A histidine on one of the target's helices lies amid the site studied here, with lysines nearby and a stretch of strand alongside. The target is a YciI family protein from Fructobacillus, or possibly one domain of it, and the binder is a 122-residue nanobody. All structures and binding changes here are computed, and none is measured.

Target sequence: MYLILIELKDGVKTKERINKHHSWIKKNYDNGYFLIAGPLVDKKSSGMIIADIDSIQEINSIISQDEFYPNDANYEVHKMKANFIASNL

Starting nanobody: QVQLVESGGGSVQPGGSLRLSCVVSGYILSIRFVGWFRQVPGKGLEWVSGIELFYEIPYYADSVKGRFTISQDNAKNTVYLQMNSLKPEDTAMYYCAAEEISDDPNPTYLYWGKGTQVTVSS

The two are predicted to dock like this:
Amino acid sequence: MYLILIELKDGVKTKERINKHHSWIKKNYDNGYFLIAGPLVDKKSSGMIIADIDSIQEINSIISQDEFYPNDANYEVHKMKANFIASNL
Amino acid sequence: QVQLVESGGGSVQPGGSLRLSCVVSGYILSIRFVGWFRQVPGKGLEWVSGIELFYEIPYYADSVKGRFTISQDNAKNTVYLQMNSLKPEDTAMYYCAAEEISDDPNPTYLYWGKGTQVTVSS
Repeated sequence: MYLILIELKDGVKTKERINKHHSWIKKNYDNGYFLIAGPLVDKKSSGMIIADIDSIQEINSIISQDEFYPNDANYEVHKMKANFIASNL
Repeated sequence: QVQLVESGGGSVQPGGSLRLSCVVSGYILSIRFVGWFRQVPGKGLEWVSGIELFYEIPYYADSVKGRFTISQDNAKNTVYLQMNSLKPEDTAMYYCAAEEISDDPNPTYLYWGKGTQVTVSS
């Protein structure tokens, strides 16, 4: 399981590009790869994704399909383990 | 499915202010973008402003930049349009509309409110 932190760069966020970025999130959510995705409400142009993927190669392949990849966003990737998950989420 | 309800319209003098609200209900996780459009009788719809909901990115038409501010309150599922320095030219019926998240890179606004009237007259 991976945590992906995304920060979009200034001056690149046209509506067309944002729509493609959302479609990339939606596709991977519908396929079961993304379990949680949302903004960091206290950090500009930033979001987080919890991905149910065990391979770093698959994570990097999925990230490479984002509209802002490689130069128009910063991606921070952490391998993580969910020791506690609330049943009422 | 998704429902939009506008409020906050009214009559003001030039230079006045109003705040419009758009309450979004239904499958709100499916919504990527909420926009405001306005229509003067006998003319087409004019896009005014919009907000992208994932990153909270505001967008403005040139005619309203610096006077209007769009924002959201996630706790209330509400999008606000703060309209300052109002001019007679801003008189219109104001509609909120929403875009659904899809795998189509060129989606359209699928959901529309019934509108709220804004009148700016001396």

Residues are numbered sequentially along each chain, not by an antibody scheme. The nanobody meets the target through its three binding loops, CDR1, CDR2 and CDR3. Each variant is compared with the parent sequence, meaning the best design up to that point. Swapped residues always belong to the binder, and the residues they touch belong to the target.

Problem: Phe54, in CDR2, rests against the target's His22, Ile25, Gly38 and Pro39. Is the Phe54Val variant predicted to bind more strongly than the parent sequence, or more weakly?

Solution: More weakly, and the swap is dropped. The model cannot place this variant with confidence. Valine is probably too small to cover a patch running from helix to strand.

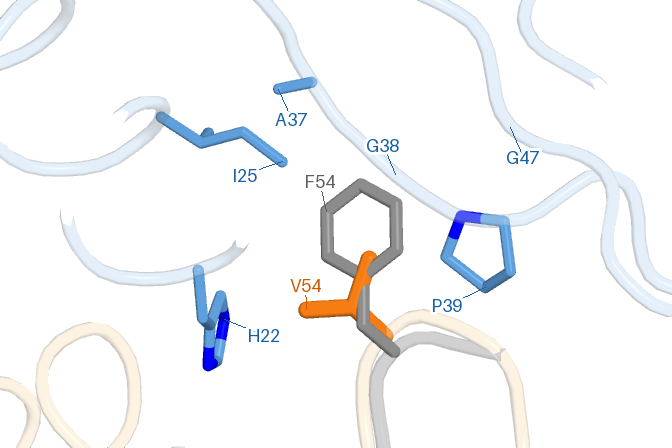
Phe54Val near His22, Ile25, Gly38 and Pro39, with the old side chain gray, the new one orange and target residues blue. These views use one predicted model apiece and draw its polar contacts as dashes; the text goes by what most predictions agree on, which may be fewer bonds.

Problem: Ile57, in CDR2, lies against the target's Lys13 and Ile18. Should I expect Ile57Met to boost binding?

Solution: No, expect a decline, so isoleucine stays. No reliable complex emerges. Methionine is also hydrophobic, but its long, flexible chain may fit less well than a compact, branched one.

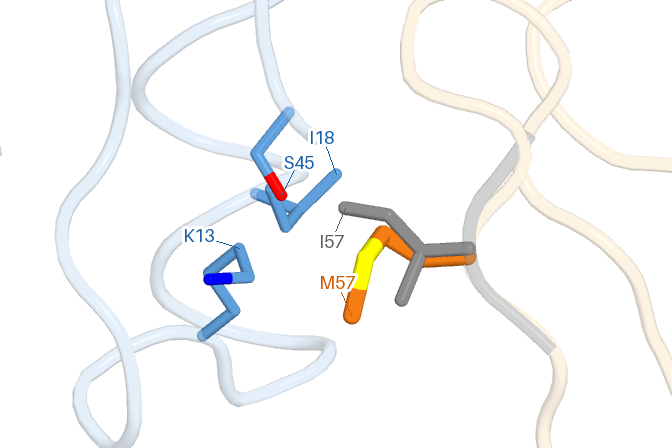
Ile57Met with the target's Lys13, Ile18 and Ser45.

Problem: Ile57Gln puts an amide in the same spot between Lys13 and Ile18. Does it reduce the binder's predicted affinity?

Solution: Yes, it reduces it, and the parent sequence stands. The binding arrangement is again uncertain. A polar, unbranched side chain likely makes a poor partner for Ile18 and the carbon stem of Lys13.

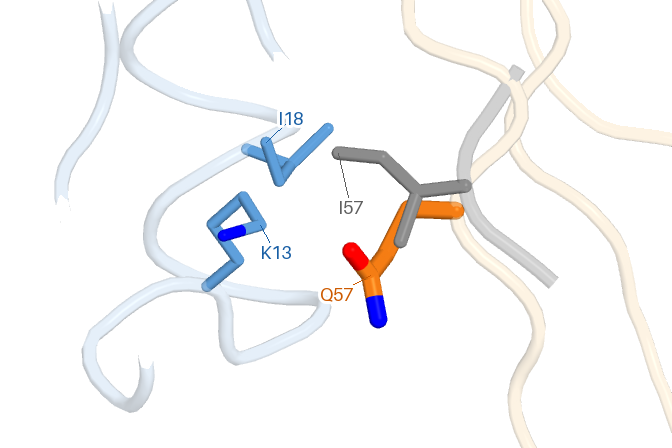
Ile57Gln with the target's Lys13 and Ile18.

Problem: Phe33, in CDR1, touches the target's Lys15, and Ile101, in CDR3, touches Lys26. Which better describes the variant with Phe33Leu and Ile101His, a stronger predicted binder or a weaker one?

Solution: A weaker one, and neither swap is kept. There is no trustworthy pose to inspect. Losing a ring beside one lysine or adding polarity beside the other could each hurt, but their effects cannot be separated.

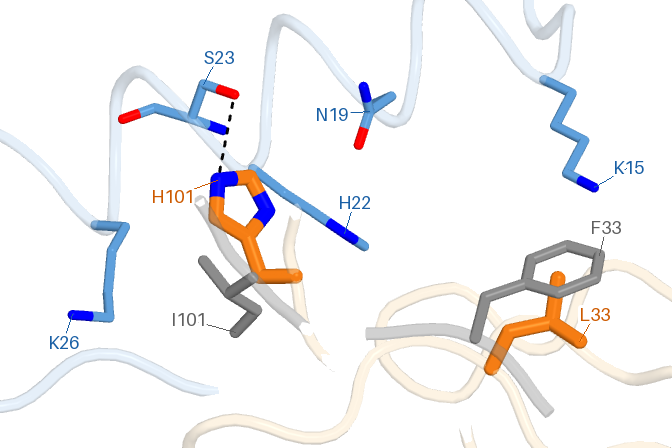
Phe33Leu and Ile101His near the target's Lys15, His22 and Lys26.

Problem: Tyr59, in CDR2, hydrogen-bonds to the backbone of the target's Lys13 and leans on Thr14 and Lys15. Asp104, in CDR3, only grazes Ser23. Should I expect Tyr59Ile with Asp104Asn to boost binding?

Solution: No, a decline is predicted, and both are discarded. The model settles on no dependable pose. Isoleucine has no hydroxyl for the hydrogen bond, making it the likelier cause, though the lost charge at 104 may contribute.

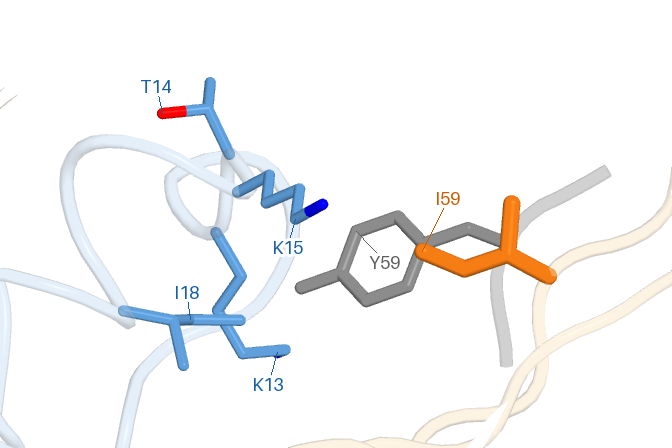
Tyr59Ile with the target's Lys13, Thr14, Lys15 and Ile18.

Problem: Asp103, in CDR3, makes only glancing contact with the target's Ser23. Does Asp103Glu reduce the computed affinity?

Solution: No, it raises it, and this variant becomes the parent sequence. Glu103 reaches Lys26 and Lys27 and packs against them. One extra methylene apparently brings the acid within range of this positive patch, outweighing its closeness to the target's negative Asp30.

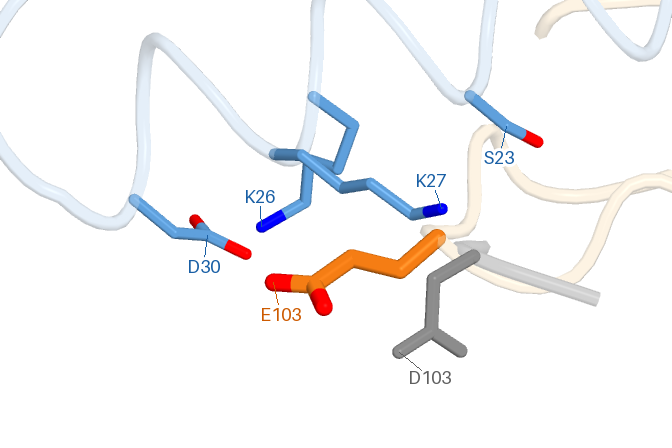
Asp103Glu with the target's Ser23, Lys26, Lys27 and Asp30.

Problem: In the new parent sequence, Phe54 touches the target's His22, Gly38 and Pro39. Is the Phe54Trp variant modelled as a stronger binder or a weaker one?

Solution: A much stronger one, and Trp54 is carried forward. It keeps those partners and regains Ile25, which phenylalanine touched in the starting design. The broad indole probably fills the space between helix and strand more completely, lying close over a glycine that has no side chain to obstruct it.

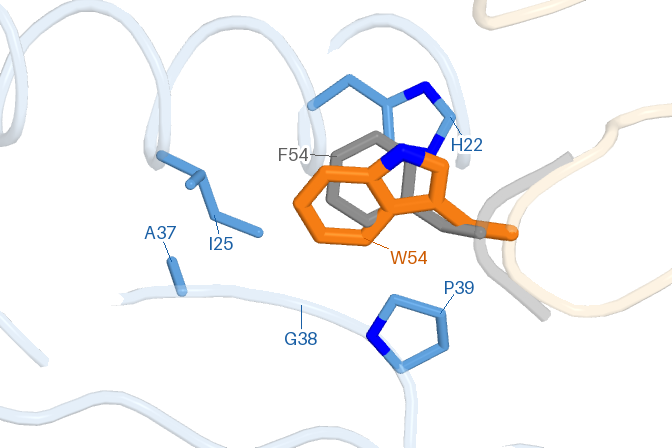
Phe54Trp with the target's His22, Ile25, Ala37, Gly38 and Pro39.

Problem: Ile57 still sits against the target's Lys13 and Ile18. Should I expect Ile57Val to boost binding?

Solution: No, expect essentially no change, so Ile57 remains. Valine touches the same residues. Both side chains branch next to the backbone, unlike methionine and glutamine, which suggests that a compact hydrophobic shape matters here, although those two were tried in an earlier parent sequence.

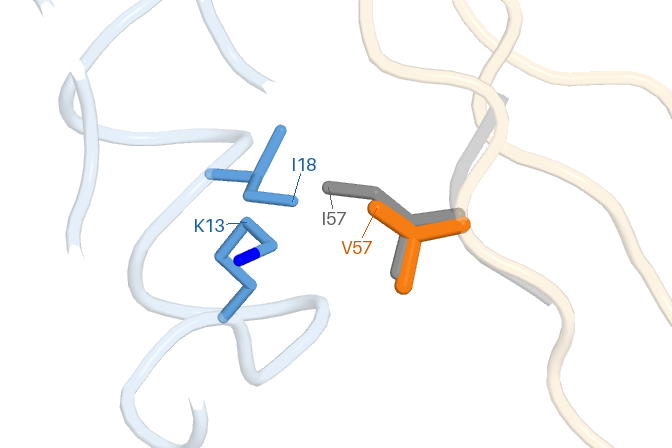
Ile57Val with the target's Lys13 and Ile18.

Problem: In CDR3, Ile101 now contacts the target's His22 and Lys26, and Ser102 forms a backbone hydrogen bond to Ser23. Does Ile101Phe with Ser102Thr reduce the predicted affinity?

Solution: No, it leaves it about as is, and the pair is not adopted. Phe101 keeps only His22, and Thr102 just brushes the helix. The binder's Arg32 gains hydrogen bonds to Asn19 and His22, while its Trp54 loses His22 and its Pro105 loses Asn19. These shifts may roughly cancel.

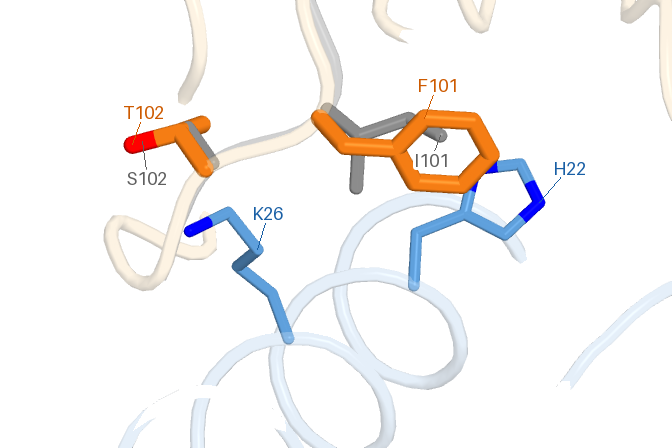
Ile101Phe and Ser102Thr with the target's His22 and Lys26.

Problem: Glu52, in CDR2, packs against the target's Ile18 and His22 and hydrogen-bonds to the latter. Trp54 covers His22, Ile25, Gly38 and Pro39. Does Glu52Leu with Trp54Tyr make a stronger predicted binder or a weaker one?

Solution: A far weaker one, so both are rejected. The model finds no convincing placement. Leucine cannot hydrogen-bond to the histidine, and tyrosine offers a smaller, more polar ring than tryptophan. Either change or both could explain the drop.

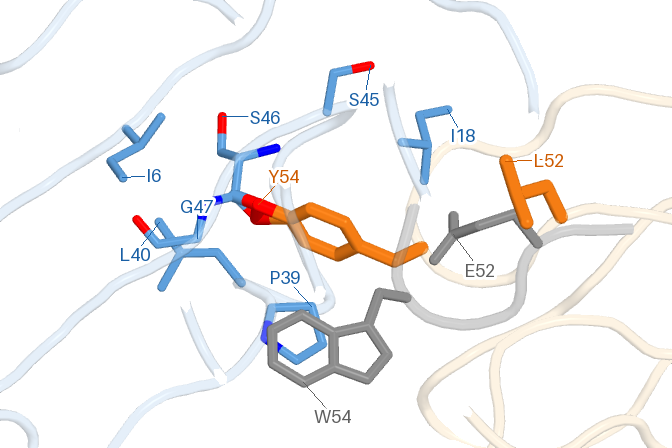
Glu52Leu and Trp54Tyr near the target's Ile18, Pro39, Ser45 and Gly47.

Problem: Glu103 lies along the target's Lys26 and Lys27, near Asp30, and its backbone hydrogen-bonds to Ser23. Should I expect Glu103Asn to boost binding?

Solution: No, expect a decline, and glutamate is retained. Asn103 touches only Lys27. Removing the charge near Asp30 does not seem to repay the lost reach and attraction to the lysines. Since the original aspartate also trailed glutamate, length probably matters in its own right.

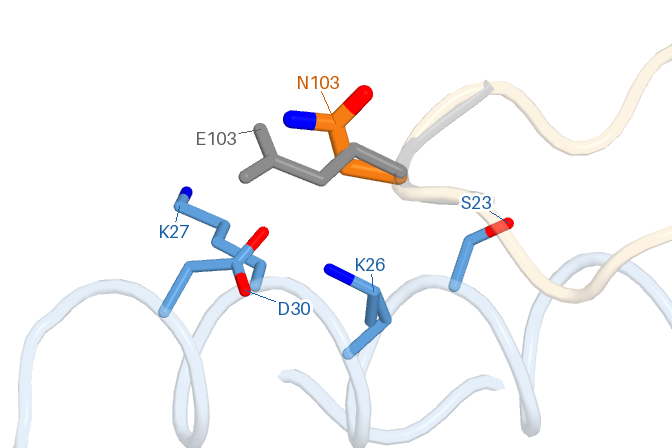
Glu103Asn with the target's Ser23, Lys26, Lys27 and Asp30.

Problem: Ser102 meets the target's Ser23 through a backbone hydrogen bond. Does Ser102Thr alone reduce the modelled affinity?

Solution: No, it leaves it roughly unchanged, and the parent sequence stays. Thr102 makes the same bond. Because that bond uses the main chain, an added methyl group plausibly matters little.

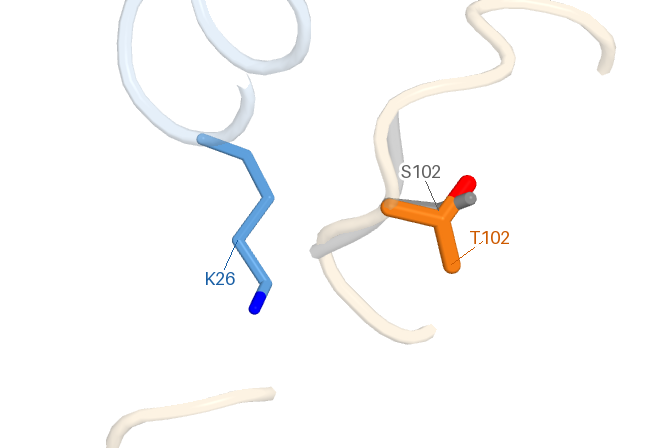
Ser102Thr with the target's Lys26.

Problem: Ile101 rests on the target's His22 and Lys26. Is the variant with Ile101Phe alone predicted to be a stronger binder or a weaker one?

Solution: Neither; it is predicted to bind about equally, so Ile101 stays. The ring keeps His22 but lets go of Lys26. The binder's Arg32 again gains hydrogen bonds to Asn19 and His22, while its Glu99 loses a salt bridge to Lys15. The extra bulk seems to trade one set of contacts for another.

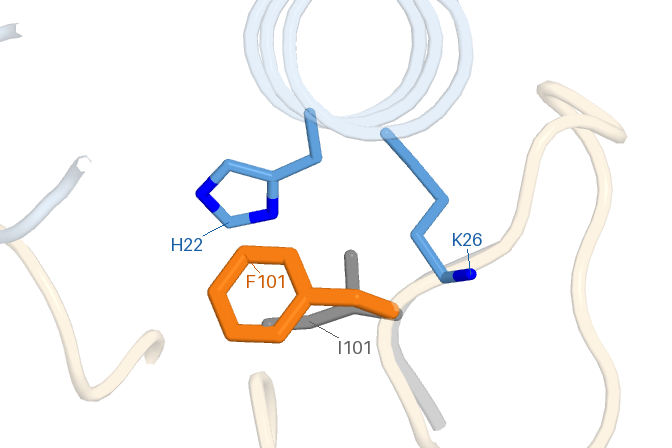
Ile101Phe with the target's His22 and Lys26.

Problem: Arg32, in CDR1, touches the target's Asn19 and His22 and sits near the like-charged Lys15. Glu52 contacts Ile18 and His22, with a hydrogen bond to the histidine. Should I expect Arg32Lys with Glu52Asp to boost binding?

Solution: Yes, a boost is predicted, and both enter the parent sequence. Lys32 hydrogen-bonds to Asn19 and still touches His22. Asp52 keeps Ile18 and the hydrogen bond, but no longer packs against His22. In CDR3, Pro107 replaces Pro105 against Asn19, and Ser102 loses its bond to Ser23. Smaller side chains with the same charges may settle better against the helix, but neither swap can take the credit alone.

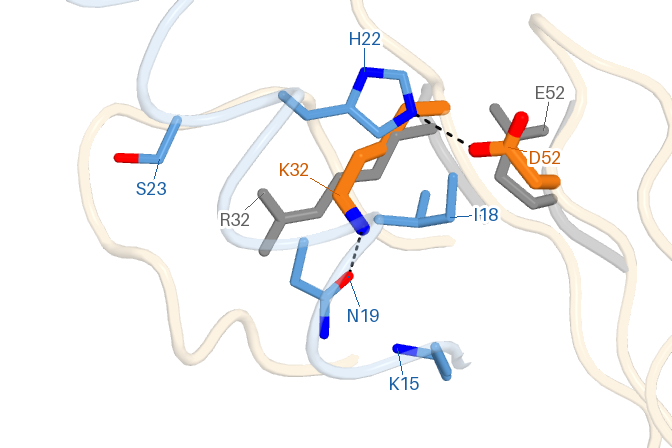
Arg32Lys and Glu52Asp with the target's Lys15, Ile18, Asn19 and His22.

Problem: Tyr59 holds the target's Lys13 backbone and touches Thr14 and Lys15, while Glu103 lies against Lys26, Lys27 and Asp30. Does Tyr59Ser with Glu103Asp reduce the predicted affinity?

Solution: Yes, it reduces it sharply, and neither is kept. Ser59 makes no lasting contact with the target. Asp103 retains the backbone bond to Ser23 and stays near Asp30, but loses the lysines. Both side chains appear too short, though each one's share of the loss is unknown.

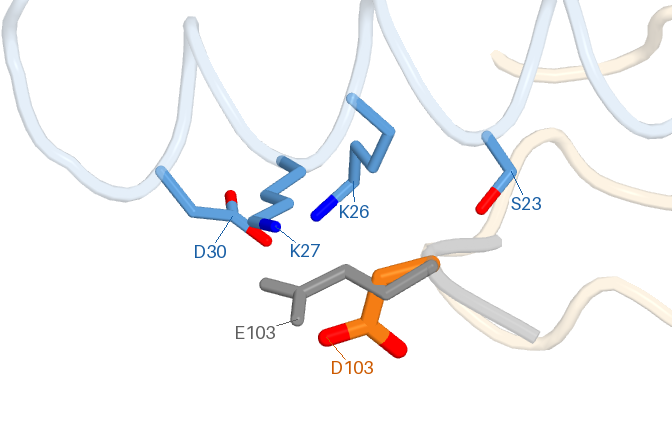
Glu103Asp with the target's Ser23, Lys26, Lys27 and Asp30.

Problem: Lys32 hydrogen-bonds to the target's Asn19, touches His22 and lies near Lys15. Which better describes the Lys32Asn variant, a stronger predicted binder or a weaker one?

Solution: Neither; the prediction is about the same, and Lys32 remains. Asn32 touches only His22. Relief from the repulsion with Lys15 may offset the lost hydrogen bond, or neither may count for much.

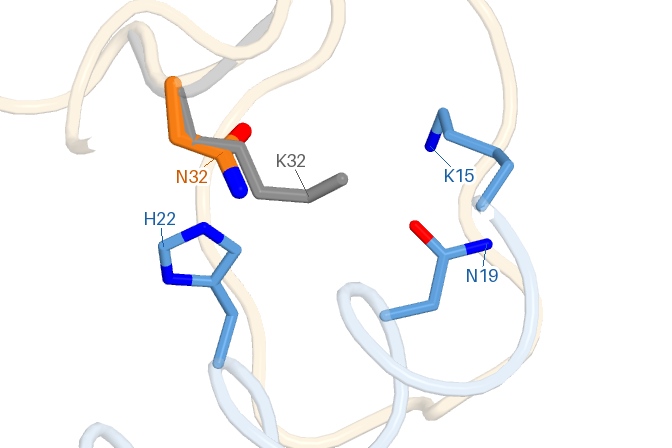
Lys32Asn with the target's Lys15, Asn19 and His22.

The best design overall carries Arg32Lys, Glu52Asp, Phe54Trp and Asp103Glu. It is predicted to bind far better than the starting nanobody, and its interface is modelled with confidence.

Final nanobody: QVQLVESGGGSVQPGGSLRLSCVVSGYILSIKFVGWFRQVPGKGLEWVSGIDLWYEIPYYADSVKGRFTISQDNAKNTVYLQMNSLKPEDTAMYYCAAEEISEDPNPTYLYWGKGTQVTVSS

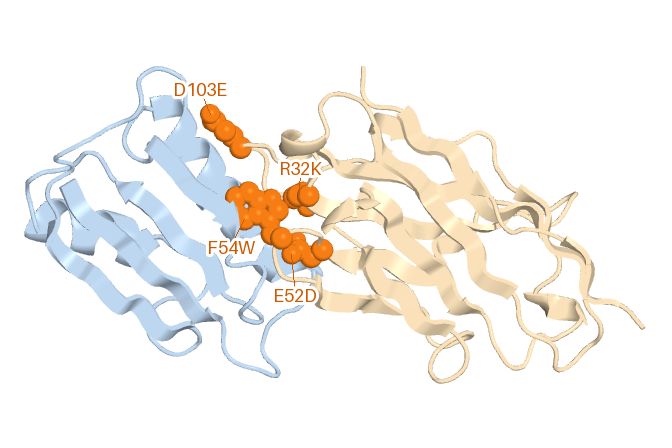
The whole final complex, with the target pale blue, the binder pale orange and the side chains that differ from the start as orange spheres.

The predictions favor a binder anchored by CDR2. Position 54 does best with tryptophan, spread over the target's His22, Ile25, Ala37, Gly38 and Pro39. Position 57 suits isoleucine or valine against Ile18. The favored design also has an acid at 52 hydrogen-bonding to His22 and a tyrosine at 59 reaching the Lys13 backbone, though both were varied only in paired swaps. The binder's Tyr55, which hydrogen-bonds to His21, and its Glu99, which pairs with Lys15, were never varied.

In CDR3, the predictions favor glutamate at 103, long enough to reach the target's Lys26 and Lys27. Positions 32, 101 and 102 tolerate asparagine, phenylalanine and threonine, respectively, without clear gain. They argue against a small side chain at 54, a long unbranched one at 57 and a shorter one at 103, and, less certainly, against giving up the hydrogen bonds at 52 and 59.